Minibinder variants against Streptococcus citrate lyase holo-[acyl-carrier protein] synthase

The target was citrate lyase holo-[acyl-carrier protein] synthase from Streptococcus.

Target sequence: MFQTGEEVTLHEVLDAREYRVRLQTELLEKFPECTLINYKCNIPGPIKNNDAIKKLFQHGLDEVTRAVMMADLDVAHQKIINSRAGIEAFMLVNEEAKRVKELMIEVEQASAIGRLYDIDVIYRNDDEKVGLEQSALQSLSRTELGFPERHCLICDQSAKACGRNRTHSVAEMQERITQMAKDDHII

Starting binder sequence: QYVDELSPEDRELLRRFLRRMRRYYGRHPGFRALFAIIDSDDDDDESADELLDLFDAIYYGPDYWV

Every structure and every effect on binding described here was computed, and none was measured.

The first variant changed the binder's tyrosine 2 to aspartate, and according to the prediction it bound about as well as the starting design, the initial baseline. This loop tyrosine had rested against target Arg166, Ser169 and Val170 and hydrogen-bonded to the backbone of His168. Aspartate held no steady contact, but the binder shifted and found new packing elsewhere, which may have compensated. The mutation was not kept.

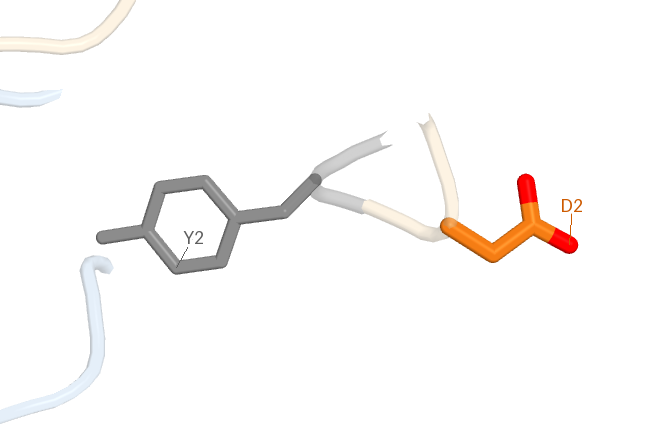
Tyrosine 2 to aspartate, with the old binder laid onto the new pose and no target residue near enough to draw; close-ups show old side chains gray, new ones orange and target residues blue. These views use one predicted model apiece and draw its polar contacts as dashes; the description keeps to bonds found in a majority of the models.

Changing tyrosine 2 to methionine, phenylalanine 17 to leucine, arginine 27 to lysine and proline 62 to alanine hurt predicted binding badly. The original residues had packed against several parts of the target, including Val170, Leu14, Val130 and Met173 respectively. The variant could not be placed reliably, so its contacts offered no explanation.

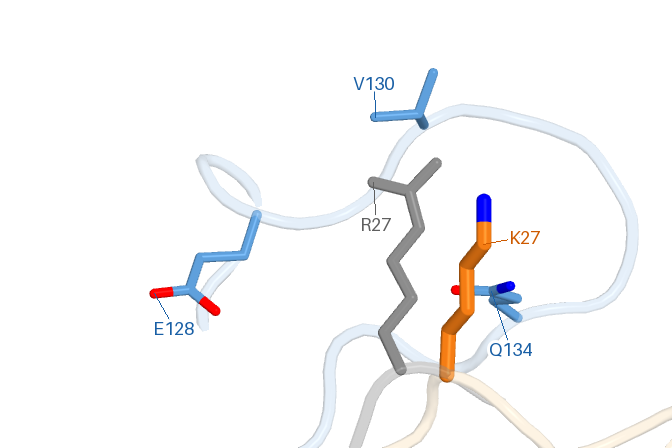
Arginine 27 to lysine, laid onto the earlier pose, with target Glu128, Val130 and Gln134.

With tyrosine 2 to tryptophan, phenylalanine 17 to leucine, arginine 20 to methionine and leucine 52 to glutamate, predicted binding went far down. Arg20, in the binder's first helix, had formed a salt bridge with target Glu18, which uncharged methionine cannot do. That was only one possible cause, and the variant's position on the target was uncertain.

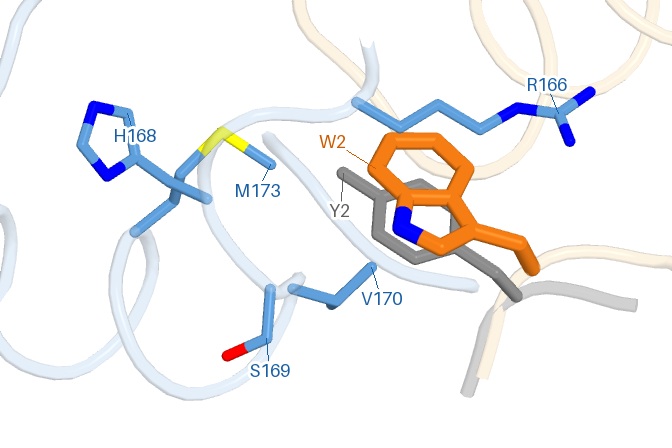
Tyrosine 2 to tryptophan, with target Arg166, His168, Ser169 and Val170.

Aspartate 10 to glutamate, arginine 27 to tyrosine, leucine 52 to phenylalanine and tyrosine 59 to isoleucine were together predicted to reduce affinity greatly from the baseline. Tyr59, in the binder's third helix, had lain against target Val8, Thr9, Leu10 and Pro46, with a hydrogen bond to the Val8 backbone. No dependable arrangement emerged, and no single mutation could be blamed.

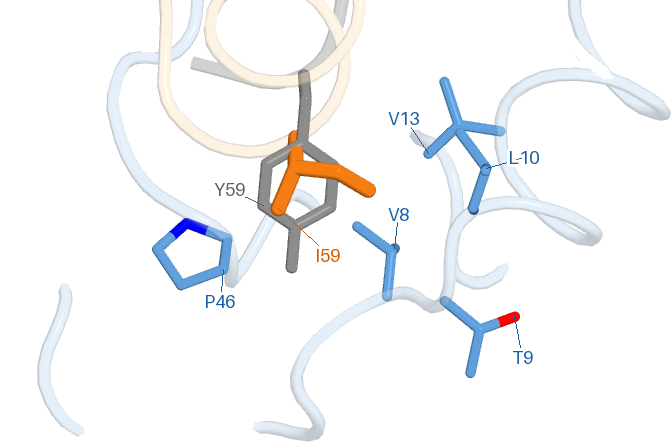
Tyrosine 59 to isoleucine, with target Val8, Thr9, Leu10, Val13 and Pro46.

For phenylalanine 17 to isoleucine, arginine 20 to asparagine, leucine 52 to alanine and glycine 61 to proline, the prediction in short was much worse binding. The mutations removed a ring that had covered target Leu14 and Arg17, and the charge that had paired with target Glu18. Proline may also have strained the binder's last loop, though there was no trustworthy complex in which to check.

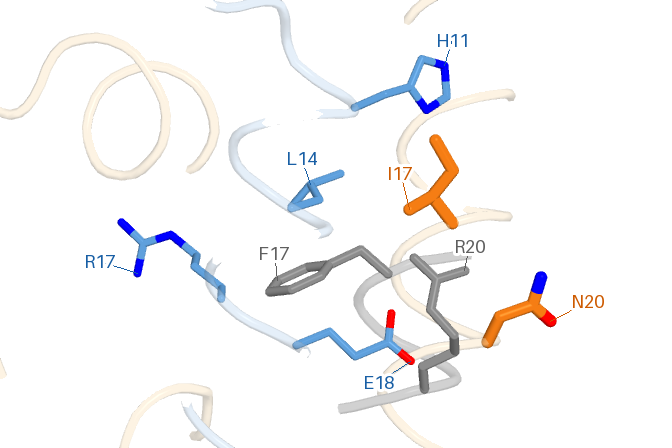
Phenylalanine 17 to isoleucine and arginine 20 to asparagine, with target His11, Leu14, Arg17 and Glu18.

Combining leucine 13 to lysine, arginine 27 to tyrosine, glutamate 50 to aspartate and aspartate 63 to serine was modelled as a strongly affinity-reducing change. Binder Leu13 had touched target Leu10, while binder Glu50 and Asp63 had formed salt bridges with target Arg164 and Arg17. Putting a charge beside a hydrophobic residue and disturbing those pairs could both have been costly, but the prediction settled on no clear binding mode.

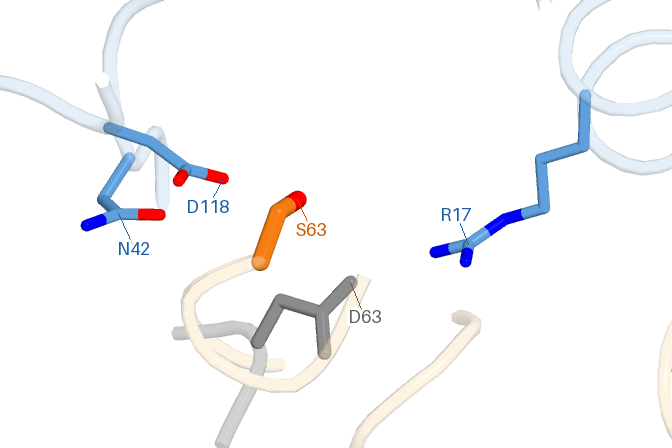
Aspartate 63 to serine, with target Arg17, Asn42 and Asp118.

A variant with tyrosine 24 to arginine, leucine 52 to phenylalanine, aspartate 56 to proline and valine 66 to leucine bound worse than the baseline, according to the prediction. Binder position 24 exchanged packing against target Val21 for a salt bridge with Glu18, position 56 lost its salt bridge with target Arg166, and the binder moved. Proline, which lacks a backbone hydrogen-bond donor, may also have disturbed the third helix.

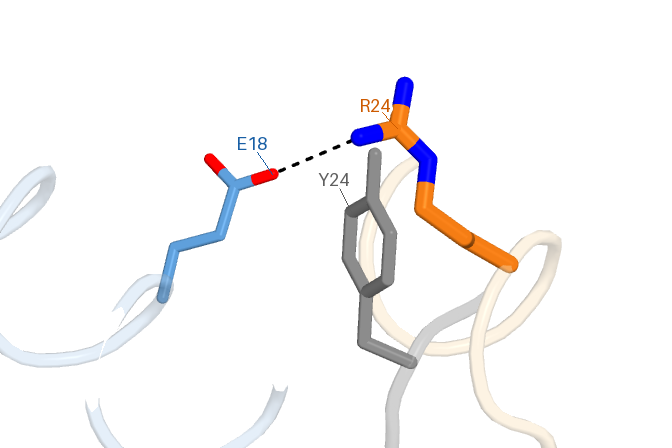
Tyrosine 24 to arginine, with target Glu18 and the old binder laid onto the new pose.

The glycine 26 to alanine change helped predicted binding. This loop residue had only grazed target Gln134, and alanine only grazed Glu133 and Gln134. Nearby, however, binder Arg23 gained a backbone-to-backbone hydrogen bond with target Ser135, and binder Tyr24 packed against that serine, although the binder's N-terminus lost contacts. Being less flexible than glycine, alanine may have steadied the loop in a useful shape. This variant became the baseline.

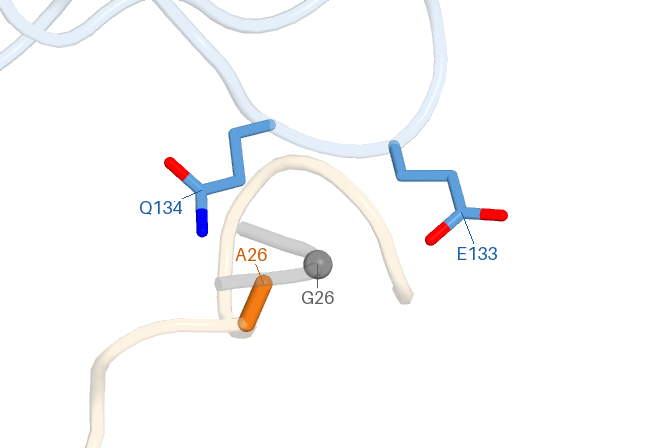
Glycine 26 to alanine, with target Glu133 and Gln134.

On changing leucine 13 to phenylalanine, predicted binding went down. Leucine in the first helix had contacted target Leu10, and the ring reached His11 and Leu14 as well, but binder Arg20 stopped packing against target Glu18. The extra bulk may have kept the helix from seating as well.

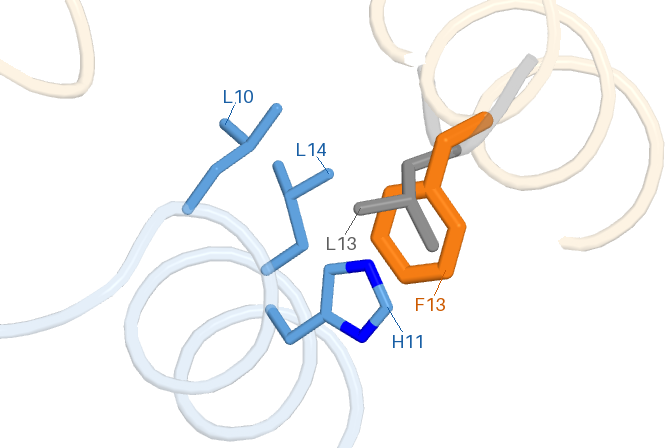
Leucine 13 to phenylalanine, with target Leu10, His11 and Leu14.

Alanine 26 to arginine, compared with the baseline, was predicted to reduce affinity. Like alanine, arginine hardly reached target Gln134, but binder Arg23 and Arg27 lost their hydrogen bonds to the target's Gln134 and Ser135 segment. This suggested that position 26 acted through the loop around it.

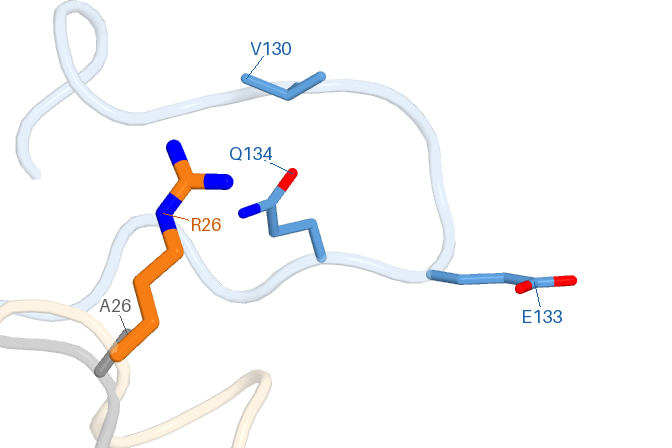
Alanine 26 to arginine, with target Val130, Glu133 and Gln134.

The short version for methionine 21 to tyrosine was worse expected binding. Both side chains, on the first helix, lay against target Glu18 and Val21, so the ring gained no new partner. Binder Tyr24 and Arg27 lost contacts with target Ser135, perhaps because a rigid ring fitted less easily than flexible methionine.

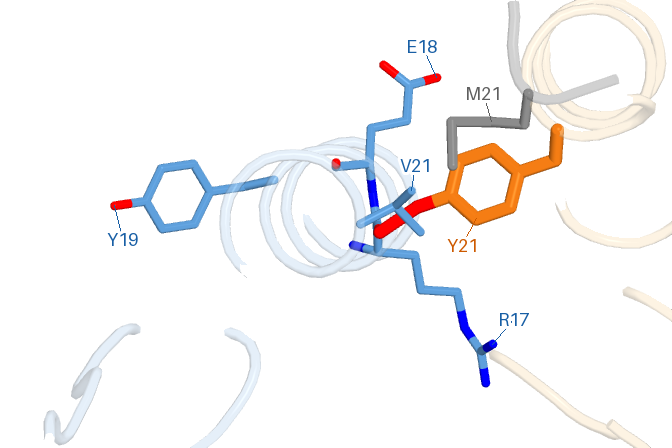
Methionine 21 to tyrosine, with target Arg17, Glu18, Tyr19 and Val21.

In the modelled complex, tyrosine 59 to tryptophan was an affinity-reducing change. Tryptophan filled the same site and added contacts with target Thr9 and Gly45, but gave up the hydrogen bond to the Val8 backbone. Distant contacts with target Ser135 and Arg166 also disappeared, so the larger ring may have been hard to accommodate.

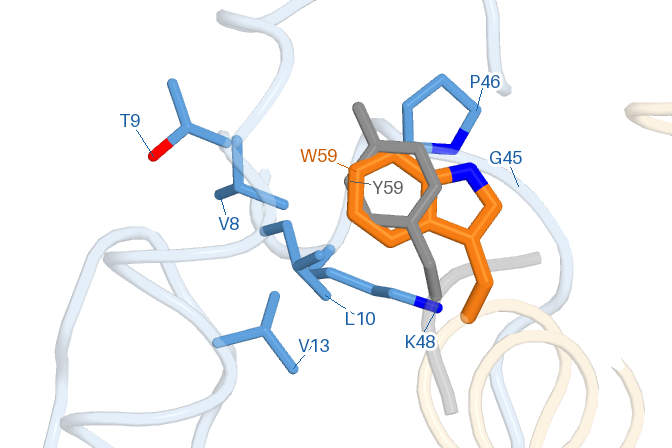
Tyrosine 59 to tryptophan, with target Val8, Thr9, Leu10, Val13, Gly45, Pro46 and Lys48.

According to the prediction, the aspartate 53 to glutamate variant bound much like the baseline. The longer side chain on the third helix moved its salt bridge from target Arg166 to Arg164, apparently an even trade between neighboring positive charges. Aspartate was retained.

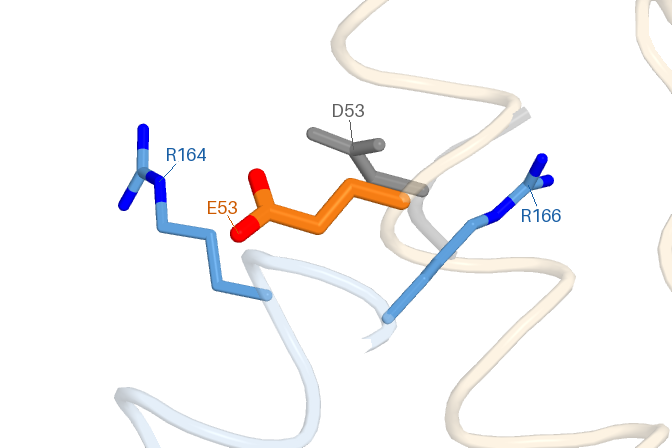
Aspartate 53 to glutamate, with target Arg164 and Arg166.

The phenylalanine 17 to tyrosine change helped computed binding. The ring still lay against target Leu14 and Arg17, and the residue now also hydrogen-bonded to that arginine. Tyrosine probably suited this partly hydrophobic, partly charged surface because it added a polar group without giving up packing. It joined Ala26 in the baseline.

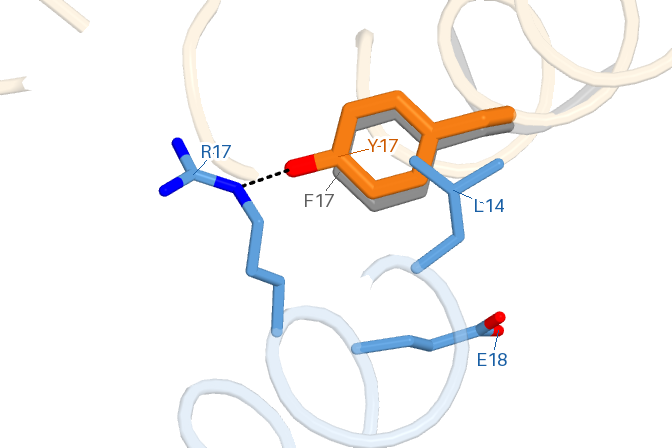
Phenylalanine 17 to tyrosine, with target Leu14, Arg17 and Glu18.

With tyrosine 25 to arginine, tyrosine 59 to glutamine, proline 62 to threonine and aspartate 63 to proline, predicted binding fell sharply. The binder shifted, its position 25 left target Val21, and its position 63 lost the salt bridge to target Arg17 and hydrogen bonds to Asn42. Binder Gln59 kept the hydrogen bond to the target's Val8 backbone but none of tyrosine's packing. Both hydrophobic and polar losses may have contributed.

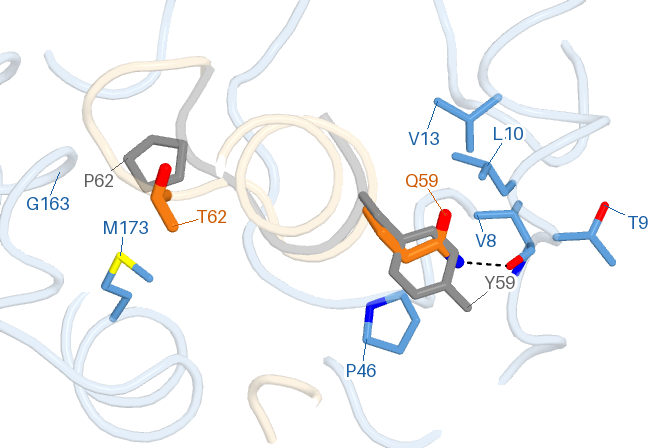
Tyrosine 59 to glutamine and proline 62 to threonine, with target Val8, Leu10, Pro46, Gly163 and Met173.

Aspartate 56 to asparagine, isoleucine 58 to leucine, tyrosine 59 to isoleucine and proline 62 to aspartate were together predicted to enhance affinity over the baseline. In the binder's last loop, Asp62 replaced proline's packing against target Gly163 and Met173 with a salt bridge to Arg115. Binder Asn56 stayed against target Arg166 without a salt bridge, and binder Leu58 kept target Val13 and Arg17 but left Leu14. Binder Ile59 lost the bond to target Val8 and packed against Leu10 and Val13.

The new charge pair was a plausible source of the gain, but no variant isolated it. Isoleucine 59 had earlier been part of a much poorer variant, a reminder that a group's outcome says little about each member. All four mutations entered the baseline.

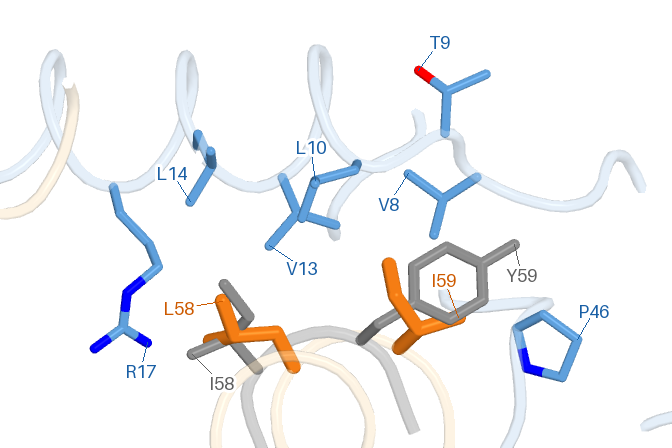
Tyrosine 59 to isoleucine and isoleucine 58 to leucine, with target Val8, Leu10, Val13, Leu14 and Arg17.

For tyrosine 17 to phenylalanine, arginine 27 to leucine, leucine 52 to isoleucine and tryptophan 65 to leucine, the prediction came down to worse binding. Binder position 17 lost its hydrogen bond to target Arg17, and position 27 lost those to target Gln134 and Leu137. Leucine also failed to reproduce tryptophan's packing against target Lys160, Gly163 and Arg164. The result agreed with the earlier preference for tyrosine 17, though the other losses may have mattered too.

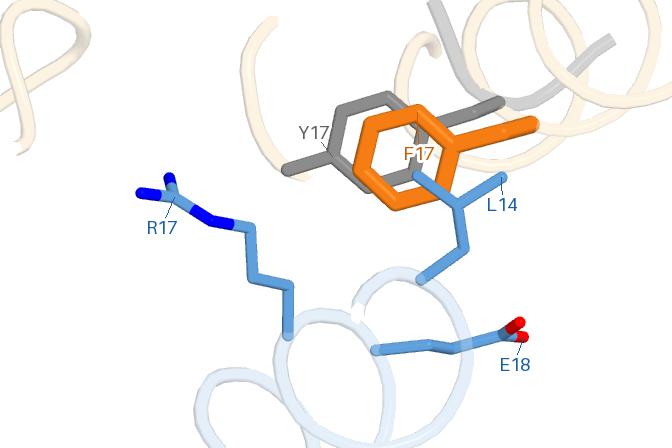
Tyrosine 17 to phenylalanine, with target Leu14, Arg17 and Glu18.

The best design carried phenylalanine 17 to tyrosine, glycine 26 to alanine, aspartate 56 to asparagine, isoleucine 58 to leucine, tyrosine 59 to isoleucine and proline 62 to aspartate. It was predicted to bind far better than the start, with a confidently modelled interface.

Final binder sequence: QYVDELSPEDRELLRRYLRRMRRYYARHPGFRALFAIIDSDDDDDESADELLDLFNALIYGDDYWV

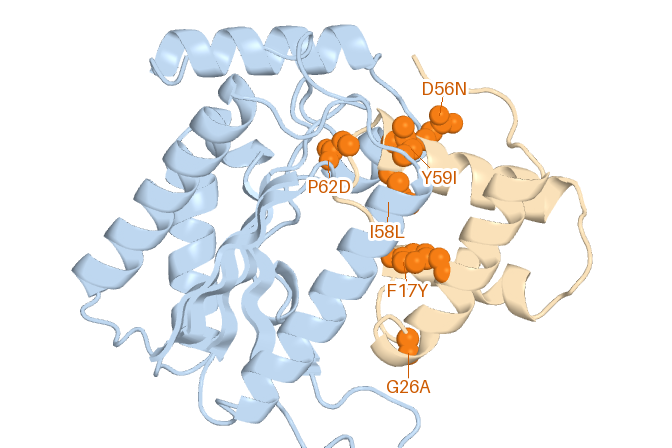
The whole final complex, with the target pale blue, the binder pale orange and side chains that differ from the start as orange spheres.

Overall, the predictions favored a binder that covered the target's Leu10, Val13, Leu14 and Val21 with hydrophobic and aromatic side chains, supplied by binder positions 13, 14, 17, 21, 24, 25, 55, 58 and 59. The clearest preferences were tyrosine at 17, which both packed against and hydrogen-bonded to target Arg17, and alanine at 26, beside the residues that held the target's Gln134 to Leu137 stretch. Around this core, the favored design paired acids at 50, 53, 62 and 63 with target Arg164, Arg166, Arg115 and Arg17, set binder Arg20 against target Glu18, and laid binder Tyr64 and Trp65 against target Lys160. Either acid served at 53, while support for the rest came only from contacts or combined mutations.

The predictions disfavored larger rings at binder positions 13, 21 and 59, even where they touched more of the target, and arginine at 26. Less certainly, they argued against new prolines at 56, 61 or 63 and against losing the ring at 17, changes seen only alongside others.